# Replacements in a minibinder against a DUF1801 protein

The target is a DUF1801 domain-containing protein from Planctomycetia.

Target sequence: MVDLDLRKLSAPIEALRPEIKQAYANLDRKWEAIADCLKPVPVAVSYAYFQDEGDFDCLVWQKWNGKKRICIQVNVFKQQSAYGGGDYETTTTPYEEWSAEQRAYMLRHVPGLFEAAEKQTREFIEQTKN

Starting binder: MNPIFRELFEEYLARFRAALAVTDDPYEAYSAEARPLRREVEEAAEELIRRSGDEAYRERIREEAHQAIQQFRPTGREYIRKEFFNL

Folding the sequences together gives this model.
């Protein structure tokens, strides 16, 4: 077996290190800015970006550890028995805990989250008029 | 499990994983393979049931088909987690 020269093989990757750091920082900044834009929204918001046979995954704006955060909420339906019935198992992950791949992918669903946020805010305002 | 359902499951899982490697939307890739799998398993089950007069065998086939279809969802979600989102 031929000995590997890892320094030579890795040199092009090491040269990318500043660009990789910048990419992660850019994603962080984008999500912080998105969350800042949602701060005026006074209600919890949910936008489903995936649904399959009772399961649904959402981007949400809701309370997490005492303050509103953008989170991924995964809702998996667990059937308890053949007789029917069951419960959802819900996992909620704030954007600070997402992988870089999740942060990049979820950007496409930001417009849907904002549309849901506008709708829910208008409904809240209307409810306060009576 | 009836080997026909296992073969279909593995075939569609392999197609899904190949799509995951190149897709920009893992949920679209999942949906594109999950729907045809369900259809193929249901059709295979109907054929096996039509060929048998044994009610116990027919009930077993219905259950195994259902299990194959239902198992694809958690399996696919785990591959999305691990292979697309690097979790």
């Amino acid at each position: 077996m031929v000995d590997l020269d890892l320094r030579k093989l890795s040199a092009p990757i090491e040269a990318l290190r500043p660009e990789i750091k910048q990419a992660y920082a850019n994603l962080d900044r984008k999500w912080e800015a998105i969350a800042d834009c949602l701060k005026p929204v006074p209600v919890a918001v949910s936008y489903a970006y995936f649904q399959d046979e009772g399961d649904f995954d959402c981007l949400v704006w809701q309370k997490w550890n005492g303050k509103k955060r953008i989170c991924i909420q995964v809702n998996v339906f667990k059937q308890q028995s053949a007789y029917g019935g069951g419960d959802y198992e819900t996992t909620t992950t704030p954007y600070e805990e997402w992988s870089a791949e999740q942060r990049a992918y979820m950007l496409r669903h930001v417009p849907g989250l904002f549309e849901a946020a506008e709708k829910q805010t208008r409904e809240f305002i209307e409810q306060t008029k009576n | 499990m009836n080997p026909i359902f296992r073969e279909l499951f593995e075939e569609y899982l392999a197609r899904f994983r190949a799509a995951l490697a190149v897709t920009d939307d893992p949920y679209e890739a999942y949906s594109a393979e999950a729907r045809p799998l369900r259809r193929e398993v249901e059709e295979a089950a109907e054929e096996l049931i039509r060929r048998s007069g044994d009610e116990a065998y027919r009930e077993r086939i219905r259950e195994e088909a259902h299990q194959a279809i239902q198992q694809f969802r958690p399996t696919g979600r785990e591959y999305i987690r691990k292979e697309f989102f690097n979790l």

All structures here are computer models, and all effects on binding are predicted from them rather than measured.

## Step 1: V to P at position 22, E to F at position 33

Binder V22 in helix 1 and E33 in helix 2 make no consistent contact with the target. What happens with P and F in their places?

Prediction: The pair ranks about level with the starting design, which remains the incumbent. Neither new residue engages the target, which probably explains the tolerance.

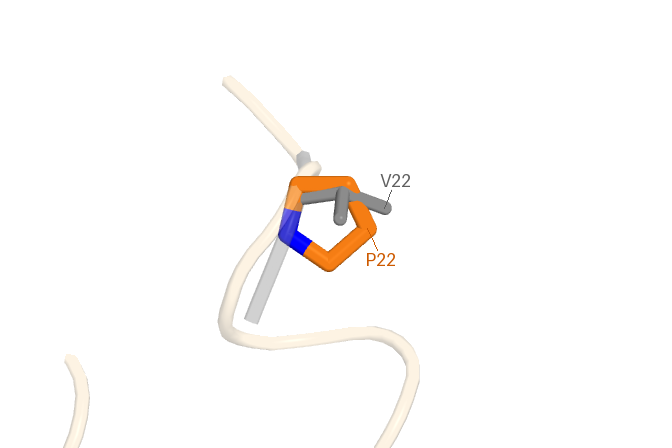
V to P at binder position 22, old side chain gray and new orange; target residues, otherwise blue, are too distant to appear. Here and below, any dashes link polar atoms that lie close in one sampled model; the text follows the consensus of the predictions, so the two can differ.

## Step 2: R to K at position 38, F to R at position 85

Binder R38 in helix 2 forms a salt bridge with target E53. F85 in helix 3 rests against target E101, Q102 and Y105, and its backbone hydrogen-bonds to S99. How do K and R compare?

Prediction: They rank far worse, and no reliable bound arrangement emerges. Exchanging a packed aromatic ring for a charge is a plausible cause, though K38 may share the blame.

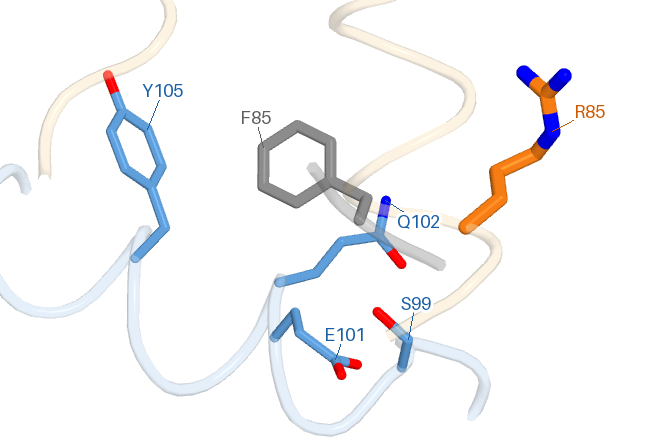
F to R at position 85, overlaid on the earlier pose, with target S99, E101, Q102 and Y105.

## Step 3: H to F at position 66

Binder H66 in helix 3 has no regular partner on the target. What does a nonpolar ring do here?

Prediction: The replacement is predicted to be tolerated, without gain, and the incumbent stays. F66 only grazes target Q79, apparently too little to matter.

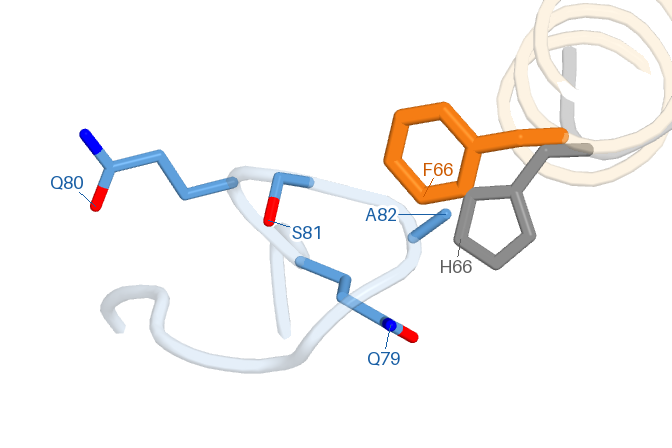
H to F at position 66, the old binder overlaid on the new pose, with target Q79, Q80, S81 and A82.

## Step 4: D to Q at position 24, R to H at position 73

The backbone of binder loop residue D24 hydrogen-bonds to target R108, while R73 in helix 3 forms salt bridges with target E53 and D55. What follows from Q and H?

Prediction: Together they are predicted to impair binding severely, and the binder cannot be placed with confidence. H is shorter than R and mostly neutral, so it may suit the acidic patch poorly, but the effect of Q24 cannot be separated.

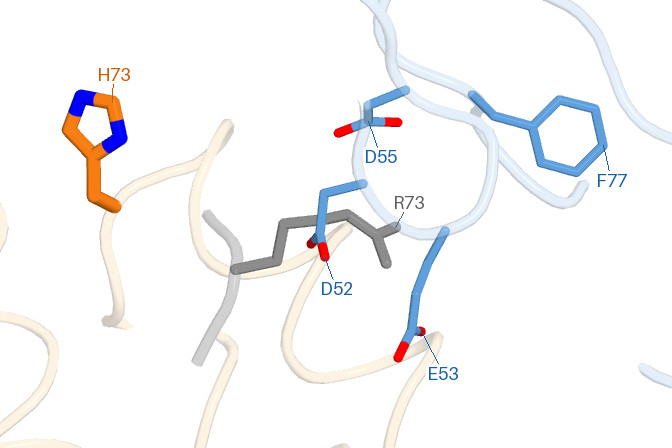
R to H at position 73, overlaid on the earlier pose, with target D52, E53, D55 and F77.

## Step 5: R to K at position 77, N to T at position 86

Binder R77 in helix 3 pairs with the charge of target D57, and loop residue N86 brushes target E101. How do K and T fare?

Prediction: The variant is far inferior by the score, and its placement is uncertain. K keeps the charge, so the reach or forked tip of R may matter, unless T86 is responsible.

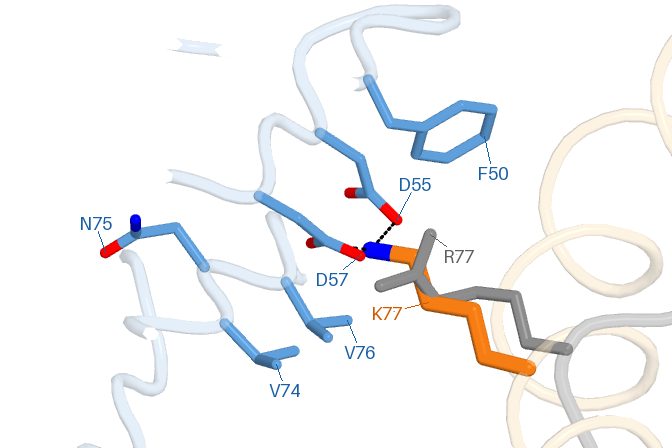
R to K at position 77, with target F50, D55, D57 and V76.

## Step 6: R to L at position 73, F to W at position 85

Binder R73 bridges target E53 and D55, and F85 lies against target E101, Q102 and Y105. What comes of a nonpolar L and a larger ring?

Prediction: The combination is predicted to be very damaging. The binder shifts, and L73 touches target E53 with no charge to offer. W85 keeps the packing partners but loses the backbone hydrogen bond to target S99, while binder R77 trades target D57 for D52. Either lost charge or added bulk could be at fault.

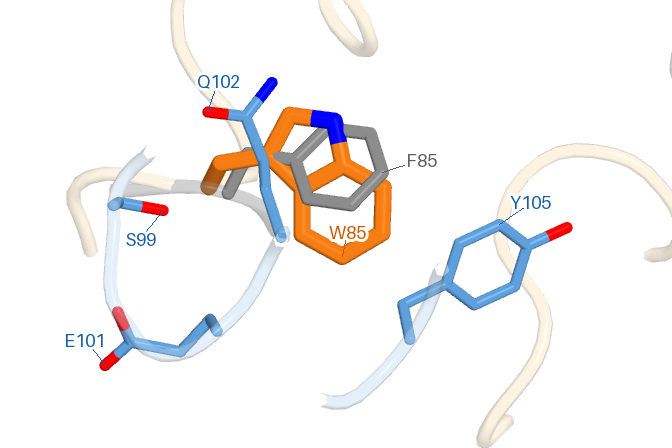
F to W at position 85, with target S99, E101, Q102 and Y105.

## Step 7: R to K at position 73, L to Q at position 87

Binder R73 pairs with target E53 and D55, and the terminal L87 leans on target Q102. Do K and Q change the ranking?

Prediction: It stays about the same, and neither is adopted. K73 keeps a salt bridge to target D55 and hydrogen-bonds to the E53 backbone, while Q87 hydrogen-bonds to target Q102. Retaining a positive charge at 73 seems to suffice.

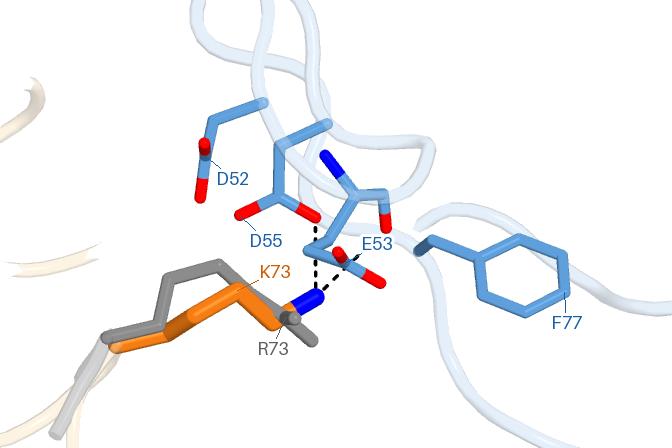
R to K at position 73, with target D52, E53, D55 and F77.

## Step 8: F to H at position 84

Binder F84 in helix 3 packs against target Y105. What is the effect of a smaller, polar ring?

Prediction: This replacement ranks far worse. H84 leaves target Y105 and merely skims E101 as the binder moves. Hydrophobic contact with Y105 probably helps hold the complex in position.

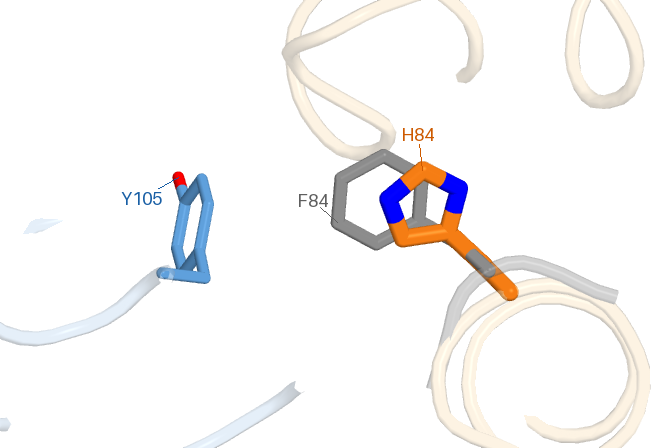
F to H at position 84, with target Y105.

## Step 9: H to F at position 66, R to K at position 73

Binder H66 still lacks a steady partner, and R73 still bridges target E53 and D55. What happens when F66 and K73 appear together?

Prediction: The pair is predicted to improve binding, and both enter the new incumbent. F66 now lies along target Q79, Q80, S81 and A82. K73 holds target D55 and hydrogen-bonds to the F77 backbone. Binder R38 adds a salt bridge to target D52, which loses its hydrogen bond to binder Y30, and binder R77 gains target D55 and V76. Neither replacement brings a gain in its earlier setting, so they may cooperate in seating helix 3.

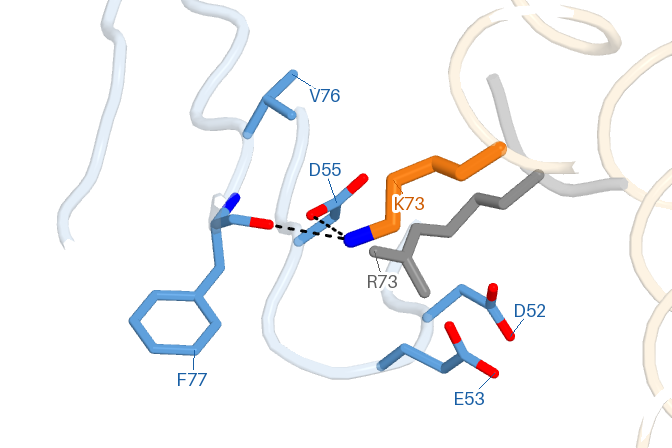
R to K at position 73, with target D52, E53, D55, V76 and F77.

## Step 10: R to H at position 77

Binder R77 now forms salt bridges with target D55 and D57 and rests on V76. How does H perform there?

Prediction: It is inferior by the score. H77 makes only faint contact with target F50, D55, D57, V74 and V76, probably lacking the length and charge to bridge the acids.

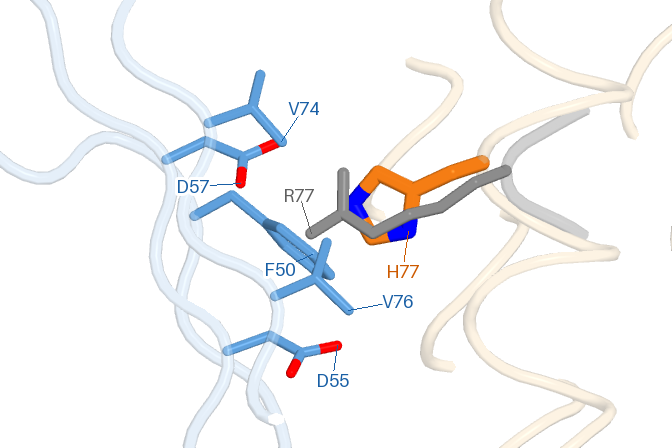
R to H at position 77, with target F50, D55, D57, V74 and V76.

## Step 11: N to H at position 2

Binder N2, in the opening loop, has no lasting target contact. Does H make a difference?

Prediction: Binding is predicted to be essentially unchanged, so N2 stays. H2 likewise finds no partner, as expected outside the interface.

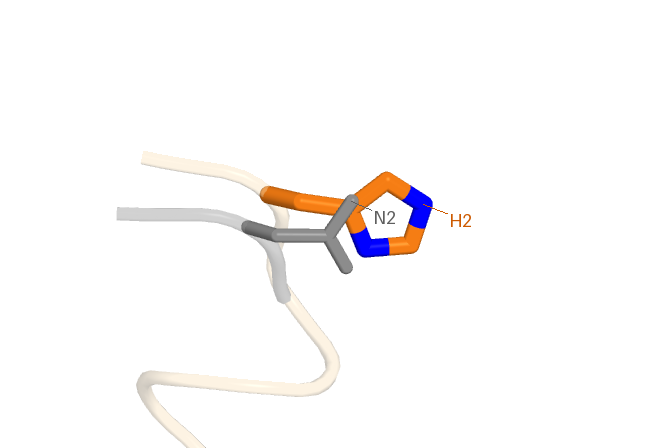
N to H at position 2, with no target residue near enough to draw.

## Step 12: P to F at position 74

Binder P74 sits in helix 3 without consistently touching the target. What does F do in its place?

Prediction: The replacement is predicted to be advantageous and joins the incumbent. F74 packs against target V76 and K78. Further along the helix, binder E59 meets target Y83, and binder E63 and Q70 hydrogen-bond to the backbones of target A82 and Q79, respectively. The ring likely covers nonpolar strand surface, and removing P may also make the helix more regular.

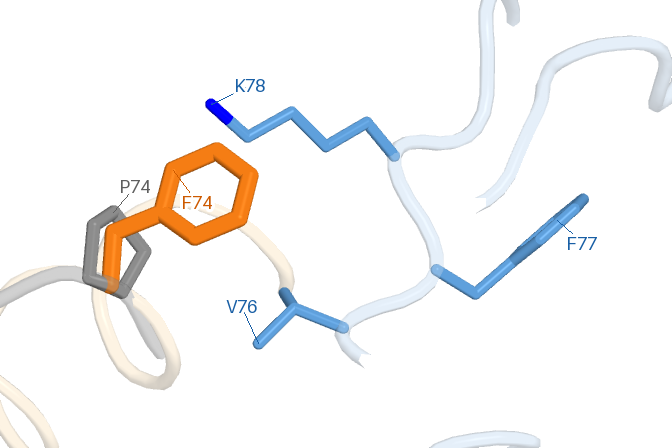
P to F at position 74, with target V76, F77 and K78.

## Step 13: E to F at position 63, K to E at position 73

In helix 3, binder E63 hydrogen-bonds to the target A82 backbone, and K73 engages target D55 and the F77 backbone. How do a ring and a reversed charge fare?

Prediction: They are predicted to impair binding greatly. F63 scarcely reaches target A82, E73 sits near the like charge of target D55, and contacts with target Y83 and Q80 disappear. Repulsion is a likely contributor, though both replacements remove interactions.

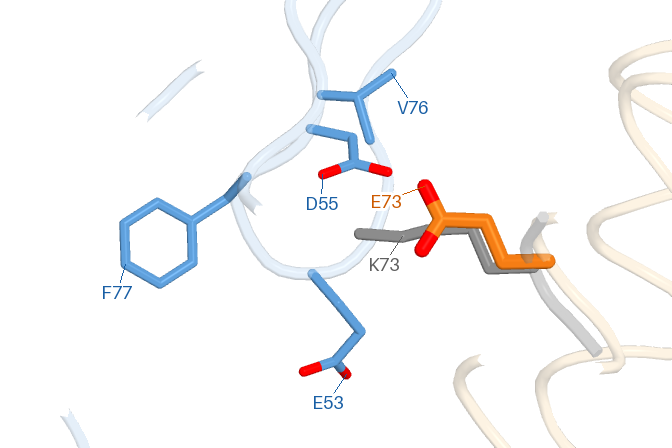
K to E at position 73, with target E53, D55, V76 and F77.

## Step 14: K to H at position 73

Binder K73 has a salt bridge to target D55 and a hydrogen bond to the F77 backbone. What does H alone do?

Prediction: It ranks worse. H73 touches target E53 and hydrogen-bonds to D55, but the salt bridge is gone, and binder E63 loses target A82. A neutral hydrogen bond seems a poor substitute for a charge pair.

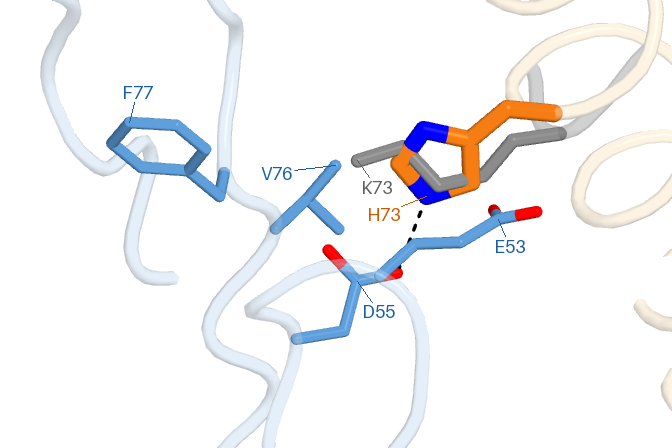
K to H at position 73, with target E53, D55, V76 and F77.

## Step 15: Q to M at position 70, F to L at position 85

Binder Q70 in helix 3 lies against target Q79 and hydrogen-bonds to its backbone, while F85 covers target E101, Q102 and Y105. How do two aliphatic side chains compare?

Prediction: By the score, they are far inferior. M70 hardly meets target Q79. L85 retains target Q102 and the backbone bond to S99 but loses E101 and Y105. Both the missing amide and the missing ring may contribute.

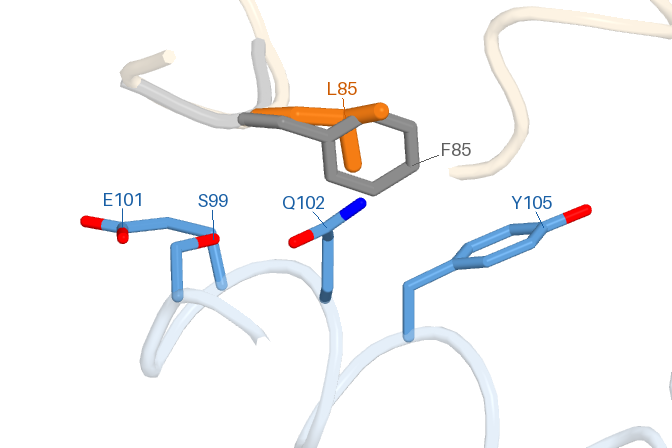
F to L at position 85, with target S99, E101, Q102 and Y105.

## Step 16: Q to W at position 70

Binder Q70 contacts target Q79 through packing and a hydrogen bond. What happens with a bulky W?

Prediction: The variant ranks worse. W70 settles against target K78 instead, which apparently does not make up for the lost bond to the Q79 backbone.

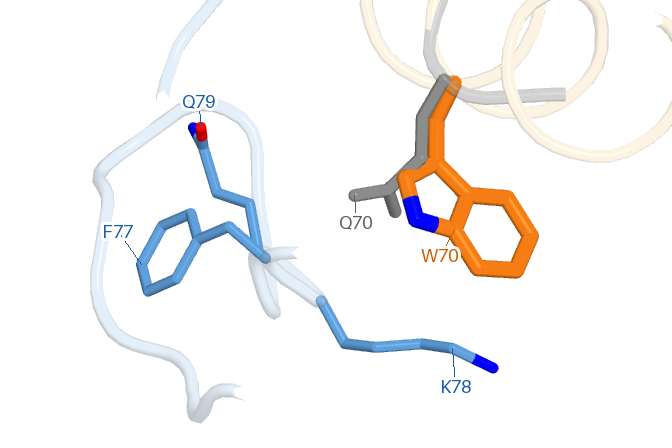
Q to W at position 70, with target F77, K78 and Q79.

## The resulting design

The overall best carries H to F at position 66, R to K at position 73 and P to F at position 74. It ranks far better than the start, and its interface is predicted with confidence.

Final binder: MNPIFRELFEEYLARFRAALAVTDDPYEAYSAEARPLRREVEEAAEELIRRSGDEAYRERIREEAFQAIQQFKFTGREYIRKEFFNL

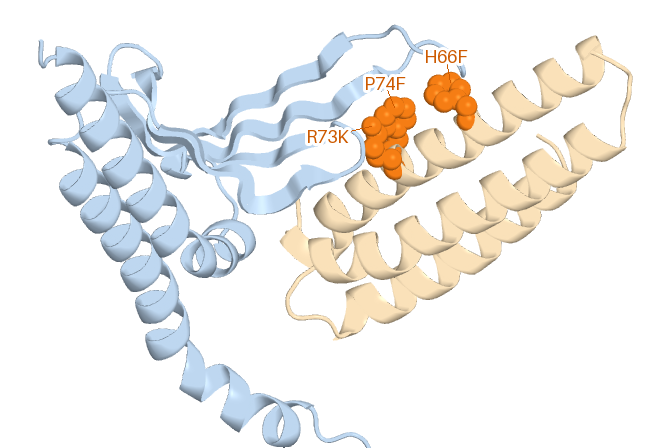
The final complex, target pale blue and binder pale orange, with side chains that differ from the start as orange spheres.

## What this target wants from a binder

Around target Y105, the predictions favor F at binder positions 84 and 85. Binder residues 24 to 27 also contact this region, though their individual importance is untested. At the acidic patch of target D52, E53, D55 and D57, they favor long, positive binder side chains: K or R at 73, R at 77 and, less certainly, R at 38. Along target V76 to A82, they favor binder F74, F66 in combination with K73, and a hydrogen-bonding Q70.

The predictions argue against H at 73, 77 or 84 and W at 70. They also suggest avoiding L or E at 73, K at 77, M at 70, and R, W or L at 85, although these appear only alongside a second replacement.